# Reading a minibinder interface on dynein axonemal light chain 1

The surface this binder covers on dynein axonemal light chain 1 runs across the face of a beta sheet, around its exposed edge strand and onto the neighbouring helices. It mixes aromatic and aliphatic side chains with charged ones. The binder has 80 residues, and its third strand lies alongside that edge.

Target sequence: MALKEALSRWEKKTGEKASEAKEIKLYGQIPPIEKLDPSLSTLTNCEKLSLSTNCIEKMTNFNGLKNLKILSLGRNNIKSFSGLEPIGDTLVELWISYNLIEKLSGVNYLRNLKVLYMSNNLVKDWGKECFSWRLDGESL

Starting binder: MEIEAIELGDVPLLTFKRNGEVGPVIIQGKAKSLEDEIRALEALLEKLKSSPNPNPEVIAIVEETIEKLKADLSGKGDPI

Predicted structure:
């Protein structure tokens, strides 16, 4: 299912406009959300977004989420942190368990992040990944 | 720079940044179920509280994580 359709269904269920909502719950959609289409960029007031338990692979179209603080993406098919850069100044919590992430590259762009929950991903060398992330101002 | 990392093998691993440079508390690990993950985090919380130099910010984050996971498990909270 496209995100645009999931948002339309959400608006009918809640009676709220997605563009005005502070919290949007789109977890466990049937059929599952597969693509984060450009309708994501319209959620300019959203502070908390749940997209957990879907089939999302690519993180894209976050450029309009200027107030997003809490993002839940658990149980998807996400392979990297690529695409979250536009929310790096506001995101405080990222919940991204049960995905396919192998490396921490991209996490350093999340400058306001306080909590990263990423259990059951595919990171193998945490010593190397933590060292690479902490190299702001140092070169290898 | 002080870097504090807690590695628990196949249980959740917490990675902490040094004081003075703010960064995330990273919670990761490999658990077979949500119940096992909660149990591992509860064991971690006990170790953090009994440390000679407990960190209240980290303890609070782990406590909140456990509560969110329990709400998820019971169906009374959003899945995360």
């Amino acid at each position: 299912m496209a995100l645009k359709e999931a948002l339309s269904r959400w608006e009918k269920k809640t009676g709220e406009k997605a563009s005005e909502a502070k919290e949007i719950k789109l977890y466990g959609q049937i059929p599952p959300i597969e693509k984060l289409d450009p309708s994501l960029s319209t959620l300019t007031n959203c502070e908390k977004l749940s997209l957990s338990t879907n089939c999302i692979e690519k993180m894209t179209n976050f450029n309009g989420l200027k107030n997003l603080k809490i993002l839940s993406l658990g149980r998807n098919n996400i392979k990297s942190f690529s695409g979250l850069e536009p929310i790096g100044d506001t995101l405080v919590e990222l919940w991204i368990s049960y995905n396919l992430i192998e490396k921490l590259s991209g996490v350093n762009y999340l400058r306001n992040l306080k909590v990263l929950y990423m259990s059951n991903n595919l990171v193998k060398d945490w010593g190397k990944e933590c060292f690479s992330w902490r190299l702001d101002g140092e070169s290898l | 720079m002080e870097i504090e990392a807690i590695e628990l093998g196949d249980v959740p691993l917490l990675t902490f940044k040094r004081n003075g440079e703010v960064g995330p508390v990273i919670i990761q690990g490999k658990a077979k179920s949500l119940e096992d993950e909660i149990r591992a985090l509860e064991a971690l919380l006990e170790k953090l509280k009994s440390s000679p130099n407990p960190n209240p910010e980290v303890i609070a984050i782990v406590e909140e994580t456990i509560e969110k996971l329990k709400a998820d498990l019971s169906g009374k909270g959003d899945p995360i």

All structures and binding effects here are computed rather than measured, so they may be mistaken. Each trial changes the binder and is compared with the reference, the best design up to that point.

## Trial 1

Q: What does Gly23Tyr/Glu37Leu do in the third strand and first helix?

A: It is predicted to diminish binding greatly. Tyr23 reaches target Lys114, but Leu37, though still against target Tyr117, cannot make glutamate's hydrogen bonds to that residue and Ser119. The binder shifts and its third strand loses contacts. Either change could be responsible.

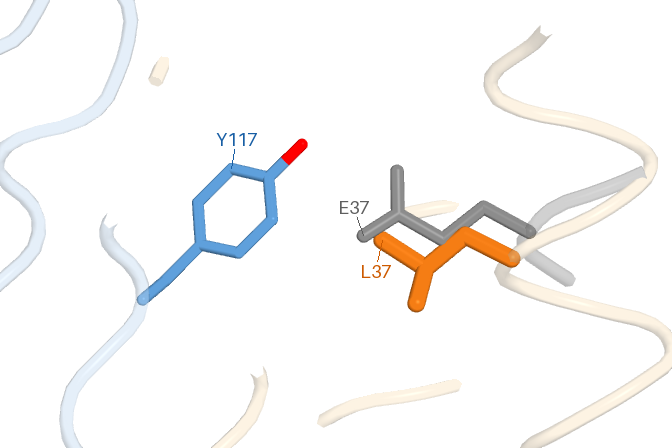
Glu37Leu by target Tyr117, with the old binder laid onto the new pose, the old side chain gray, the new orange and target residues blue. Throughout, dashed lines are the polar contacts of just the one model drawn; only those that persist from model to model count as bonds in the text.

## Trial 2

Q: How does Gln28Ala/Lys30Asn/Ala31Pro/Asp78Glu fare, in the third strand and loops?

A: It ranks better and becomes the reference. Ala28 still touches target Met118 and Trp126, without glutamine's hydrogen bond. Asn30 remains peripheral, and Pro31 loses a backbone bond to target Asn120. Glu78 trades a salt bridge with target Lys25 for a hydrogen bond to Ser50, escaping the like-charged Glu23.

The binder also resettles, bringing its Leu14 and Phe16 against target Cys130 and Trp133. That nonpolar contact may explain the gain.

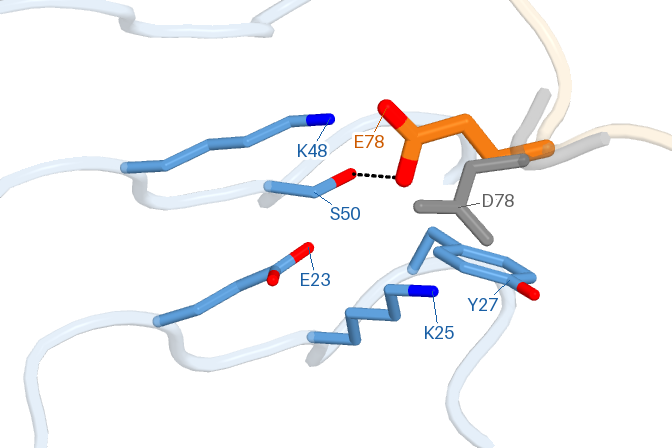
Asp78Glu with target Glu23, Lys25, Tyr27, Lys48 and Ser50.

## Trial 3

Q: What follows from Pro24Gln/Thr65Ile, in the third strand and second helix?

A: The modelled interaction gets weaker. Proline rests against target Leu113, Lys114 and Trp133, which glutamine only grazes, and binder Ile26 loses contacts too. Ile65 keeps threonine's partners, target Trp95 and Tyr117. A polar group in the largely nonpolar patch at 24 is a plausible cause.

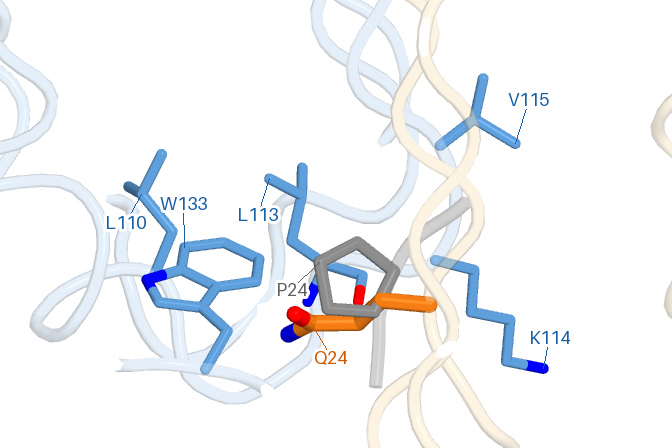
Pro24Gln near target Leu113, Lys114 and Trp133.

## Trial 4

Q: What about Met1Glu/Ile3Gln at the N-terminus?

A: The ranking is about level. Both original side chains lean on target Arg134, while their polar replacements hardly reach the target. Binder Arg18 gains contact with target Gly137. The terminal packing seems dispensable.

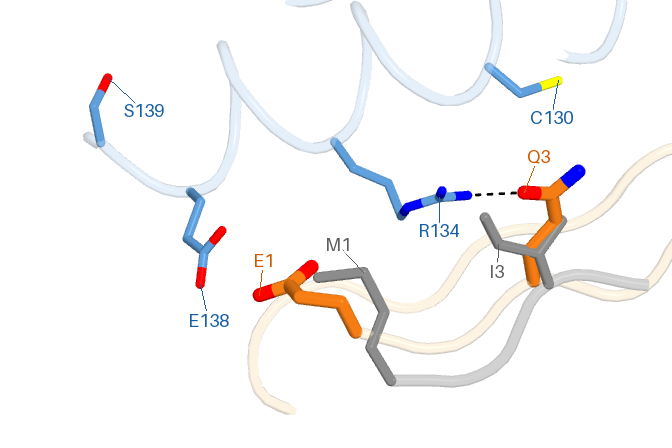
Met1Glu/Ile3Gln near target Cys130, Arg134 and Glu138.

## Trial 5

Q: How does Pro24Leu/Ala28Ile/Gly29Met/Pro31Ala compare, along the third strand and following loop?

A: It is predicted to bind about as well. On the target, Leu24 adds Val115, Ile28 exchanges Trp126 for Leu104, Met29 reaches Tyr117 and Ser119, and Ala31 restores the backbone bond to Asn120. However, binder Ile26 leaves target Trp126, so gains and losses may cancel.

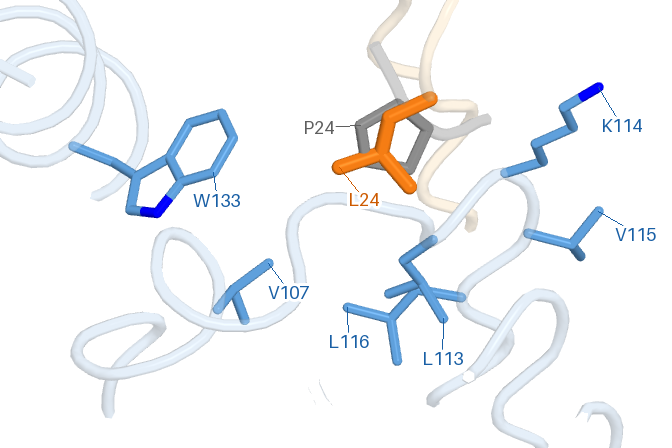
Pro24Leu among target Leu113, Lys114, Val115 and Trp133.

## Trial 6

Q: What happens with Ile61Met/Lys68Trp in the second helix?

A: The design is far inferior by the score. Met61 keeps target Val115 and adds Lys114, while Trp68 stays against target Trp95 and removes a positive charge near Lys48. Elsewhere, binder Ala28 and Ile80 lose interactions. The new side chains may fit the sheet awkwardly, but the contacts do not explain so large a drop.

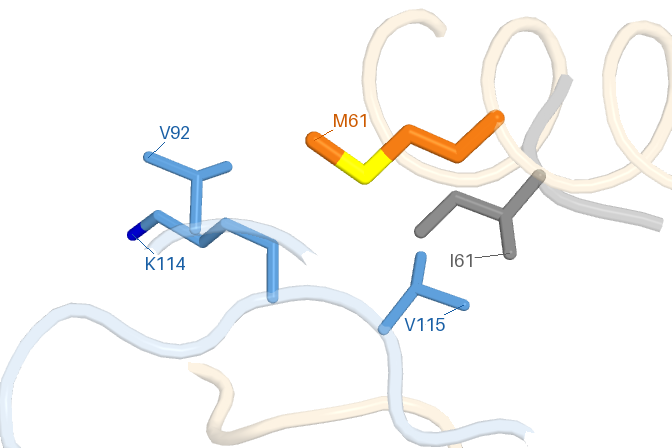
Ile61Met beside target Val92, Lys114 and Val115.

## Trial 7

Q: Where does Ile3Leu/Pro24Asn, in the first and third strands, leave the design?

A: It ranks worse. Leu3 only brushes target Arg134. Asn24 hydrogen-bonds to the backbone of target Leu113 and keeps Trp133, but gives up proline's packing against Leu113 and Lys114. The new bond may be poor compensation.

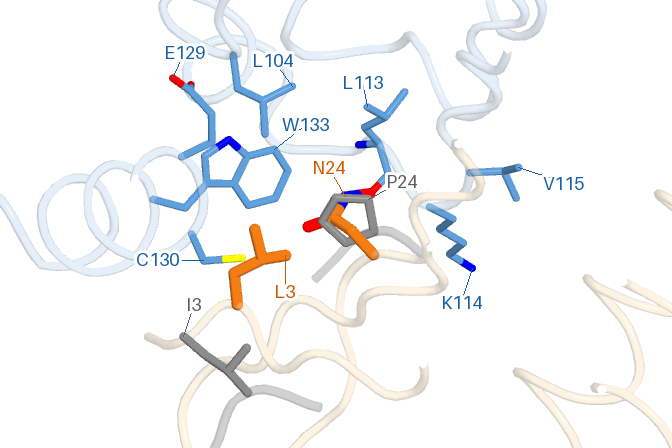
Pro24Asn/Ile3Leu with target Leu113, Lys114, Cys130 and Trp133.

## Trial 8

Q: What is the effect of Ile3Leu/Leu14Gln/Pro24Val/Thr65Ile, spread over three strands and the second helix?

A: It is predicted to diminish binding. Leu3 moves from target Arg134 to Cys130, and Ile65 adds target Val115. Gln14 loses target Trp126, while Val24 makes only glancing contact and leaves target Trp133. Uncovering these tryptophans may be the cost.

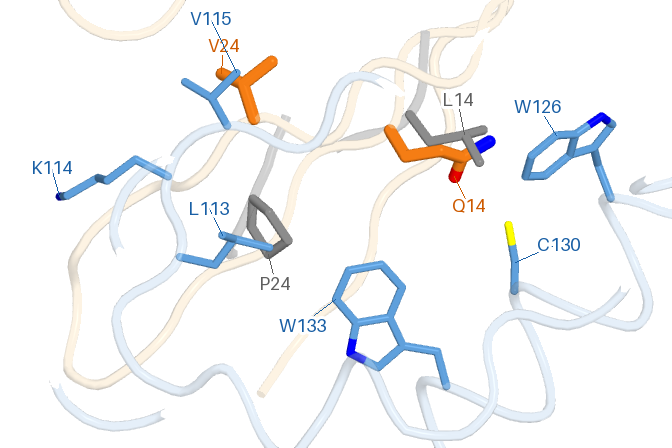
Pro24Val/Leu14Gln near target Leu113, Trp126, Cys130 and Trp133.

## Trial 9

Q: What does Ala28Gln/Glu64Tyr bring to the third strand and second helix?

A: The modelled interaction is essentially unchanged. Gln28 regains its hydrogen bond to target Trp126. Tyr64 replaces a like-charge pairing with target Glu93 by a hydrogen bond and also touches Trp95. Binder Leu14 loses target Cys130, perhaps offsetting this favorable chemistry.

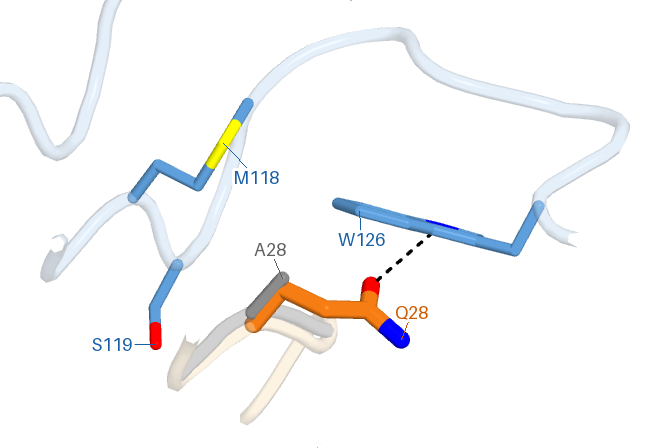
Ala28Gln beside target Met118, Ser119 and Trp126.

## Trial 10

Q: How does Phe16Val/Pro24Phe, in the second and third strands, turn out?

A: It ranks about the same. The smaller Val16 keeps target Trp133 but loses Cys130, while Phe24 retains proline's partners and extends to target Val107. Position 24 appears to have room for a large nonpolar group.

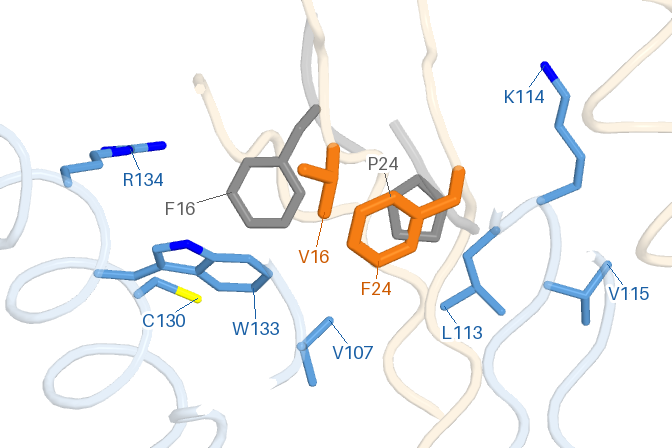
Pro24Phe/Phe16Val with target Val107, Leu113, Cys130 and Trp133.

## Trial 11

Q: What comes of Arg18Tyr/Ile27Thr/Pro31Glu/Asp72Leu, scattered through the binder?

A: It ranks far worse, and the complex cannot be modelled reliably. In the reference, Arg18 forms a salt bridge with target Glu138, and Ile27 pairs with the edge strand while covering target Tyr117. Positions 31 and 72 are marginal. Polar threonine at 27 is a suspect, though nothing isolates it.

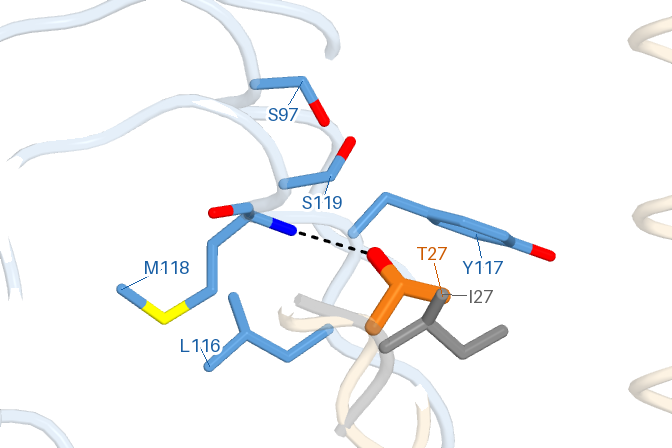
Ile27Thr with target Leu116, Tyr117 and Met118.

## Trial 12

Q: And Glu64Val/Glu78Asp, in the second helix and C-terminal loop?

A: Predicted binding holds roughly steady. Val64 removes the charge near target Glu93 and finds no lasting partner. Asp78 recovers the salt bridge with target Lys25 but again approaches Glu23. Either acid seems acceptable at 78.

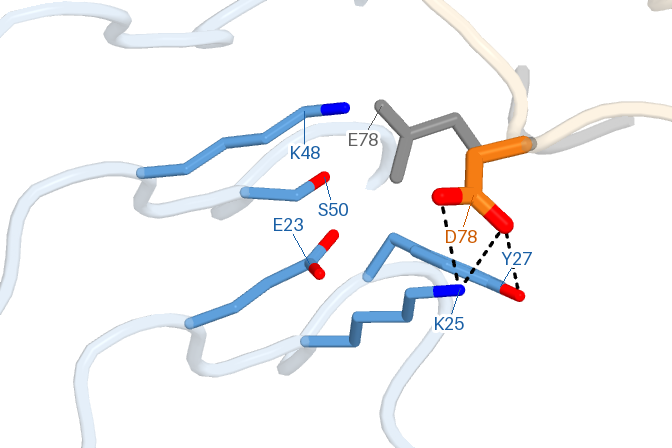
Glu78Asp among target Glu23, Lys25, Tyr27 and Ser50.

## Trial 13

Q: What does Gly23Met/Pro24Leu do in the third strand?

A: It is superior by the score and becomes the reference. Met23 only skims target Leu113 and Lys114. Leu24 lies against both and adds target Val115, though Trp133 drops from its contacts here. Fuller nonpolar coverage may help, but leucine also appears in the level result of trial 5, so the credit stays with the pair.

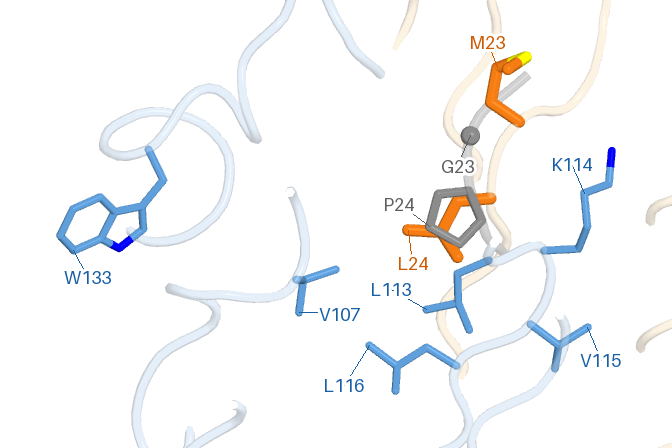
Pro24Leu/Gly23Met by target Leu113, Lys114, Val115 and Trp133.

## Trial 14

Q: How do the loop changes Gly29Leu/Pro79Thr perform?

A: The design is predicted to bind worse. Leu29 keeps its backbone pairing with target Asn120 and adds a bond to Ser119. Thr79 retains the backbone bond to target Ser52 but loses proline's contact with Tyr27, and binder Ile80 loses its bond to target Ser97. Proline's rigid ring may help seat the tail.

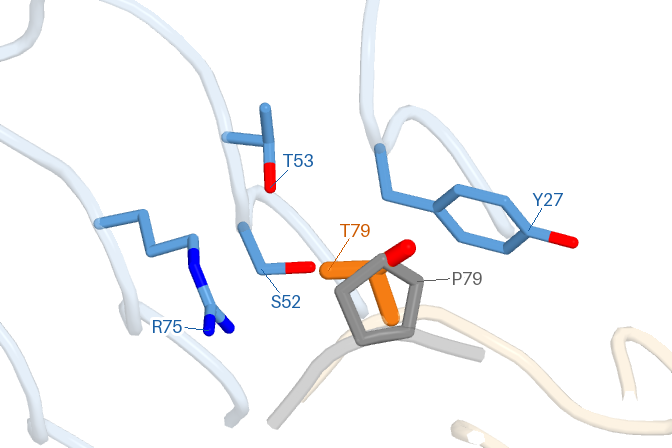
Pro79Thr near target Tyr27, Ser52, Thr53 and Arg75.

## Trial 15

Q: What results from Val25Asn/Ala28Ser/Ile61Arg/Ile80Leu, in the third strand, second helix and tail?

A: It is far inferior by the score, with no trustworthy placement of the binder. In the reference, Val25 pairs with the target's edge strand, Ala28 touches its Met118 and Trp126, Ile61 its Val115, and Ile80 its Trp95 and Tyr117. Asparagine favors strands less than valine, and arginine puts charge at a nonpolar contact; either could contribute.

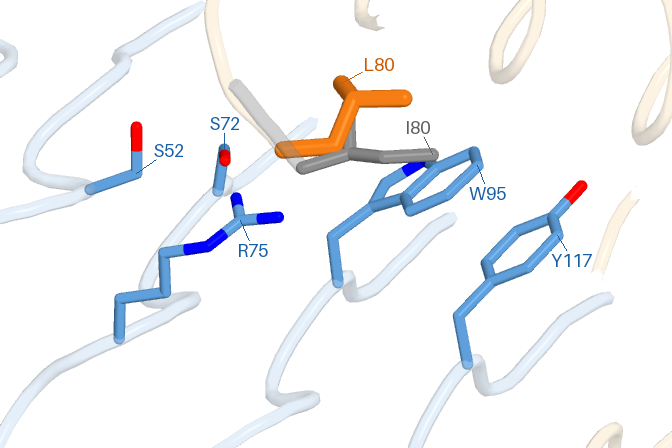
Ile80Leu with target Ser52, Trp95 and Tyr117.

## Trial 16

Q: What about Leu24Met/Ile26Arg in the third strand?

A: It ranks far worse and yields no dependable bound structure. Methionine keeps position 24 nonpolar, whereas arginine replaces an isoleucine nestled among target Leu116, Met118 and Trp126. Burying a charge there is the likelier problem.

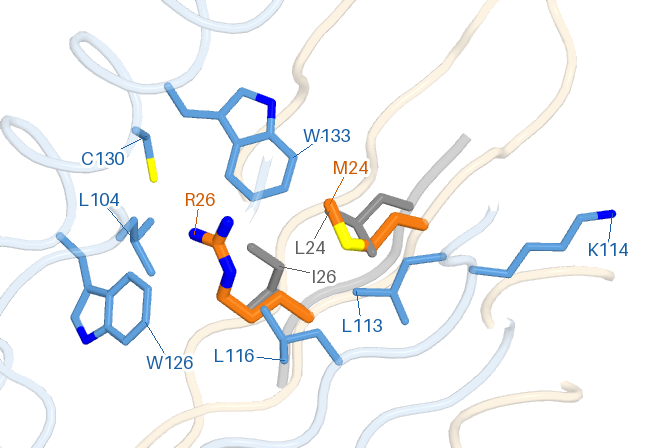
Leu24Met/Ile26Arg with target Leu113, Leu116, Trp126 and Trp133.

## Trial 17

Q: How does Glu7Lys/Pro12Lys fare in the first two strands?

A: It is predicted to boost binding greatly and becomes the reference. Position 7 has no steady contact before or after. Lys12 lies against target Trp126, which proline only brushes, and binder Asn30 gains a bond to the backbone of target Asn121. Lysine's long chain and positive tip suit an aromatic ring, though the altered net charge or a more regular strand could also matter.

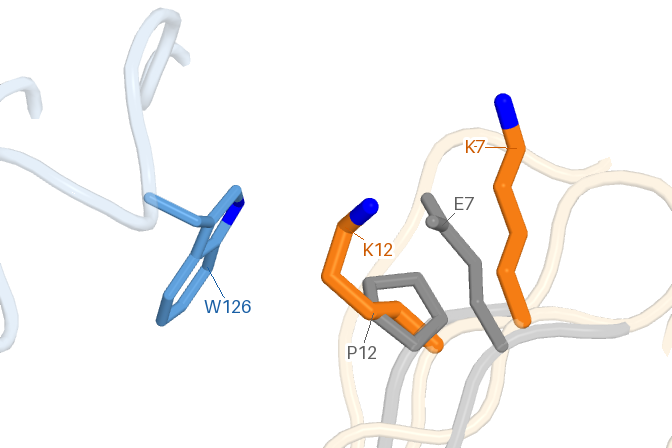
Pro12Lys/Glu7Lys with target Trp126.

## Trial 18

Q: What does Arg18Phe/Glu78Gln do in the second strand and tail?

A: The ranking hardly moves. Phe18 forfeits the salt bridge with target Glu138, and Gln78 keeps target Tyr27 but loses the bond to Ser50. Binder Lys68 gains a salt bridge with target Glu93. Neither lost interaction appears essential.

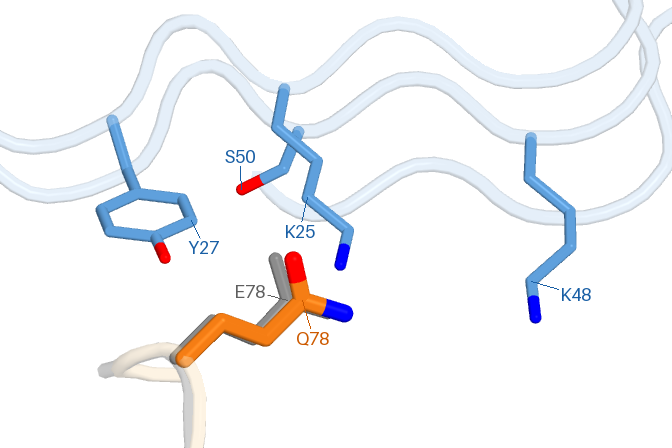
Glu78Gln near target Lys25, Tyr27, Lys48 and Ser50.

## The final design

The best design comes from trial 17 and ranks far better than the start, with a confidently predicted interface. It carries Glu7Lys/Pro12Lys/Gly23Met/Pro24Leu/Gln28Ala/Lys30Asn/Ala31Pro/Asp78Glu.

Final binder: MEIEAIKLGDVKLLTFKRNGEVMLVIIAGNPKSLEDEIRALEALLEKLKSSPNPNPEVIAIVEETIEKLKADLSGKGEPI

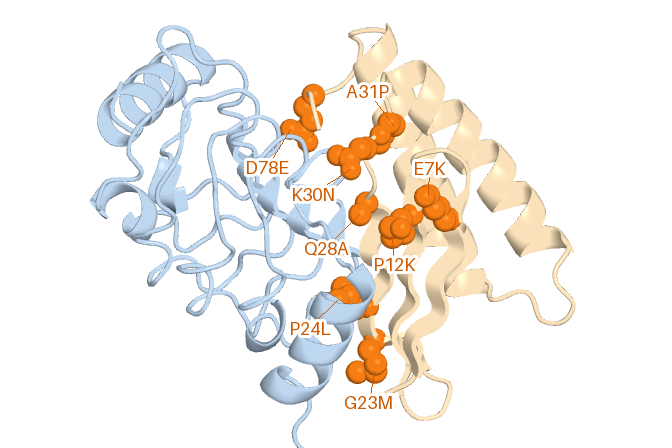
The final complex, with the target pale blue, the binder pale orange and side chains that differ from the start as orange spheres.

## What this target wants

The predictions favor a binder that extends the target's sheet, with binder positions 25, 27 and 29 making backbone bonds to target Lys114, Leu116, Met118 and Asn120. Nonpolar side chains suit this strand: leucine at 24, valine at 25 and isoleucine at 26 and 27.

Binder Lys12, Leu14 and Phe16 cover target Trp126 and Trp133. On the sheet face, the favored designs keep binder Glu37 hydrogen-bonded to target Tyr117 and Ser119, binder Ile61, Thr65 and Lys68 over target Val115 and Trp95, and a tail ending in Pro79 and Ile80. Binder positions 1, 3, 18, 64 and 78 appear more forgiving.

Since changes come in groups, the cautions are inferences. The predictions disfavor polar or charged side chains at binder positions 24 to 27, larger residues at 61 and 68 together, and extra hydrogen bonds bought at the expense of nonpolar packing.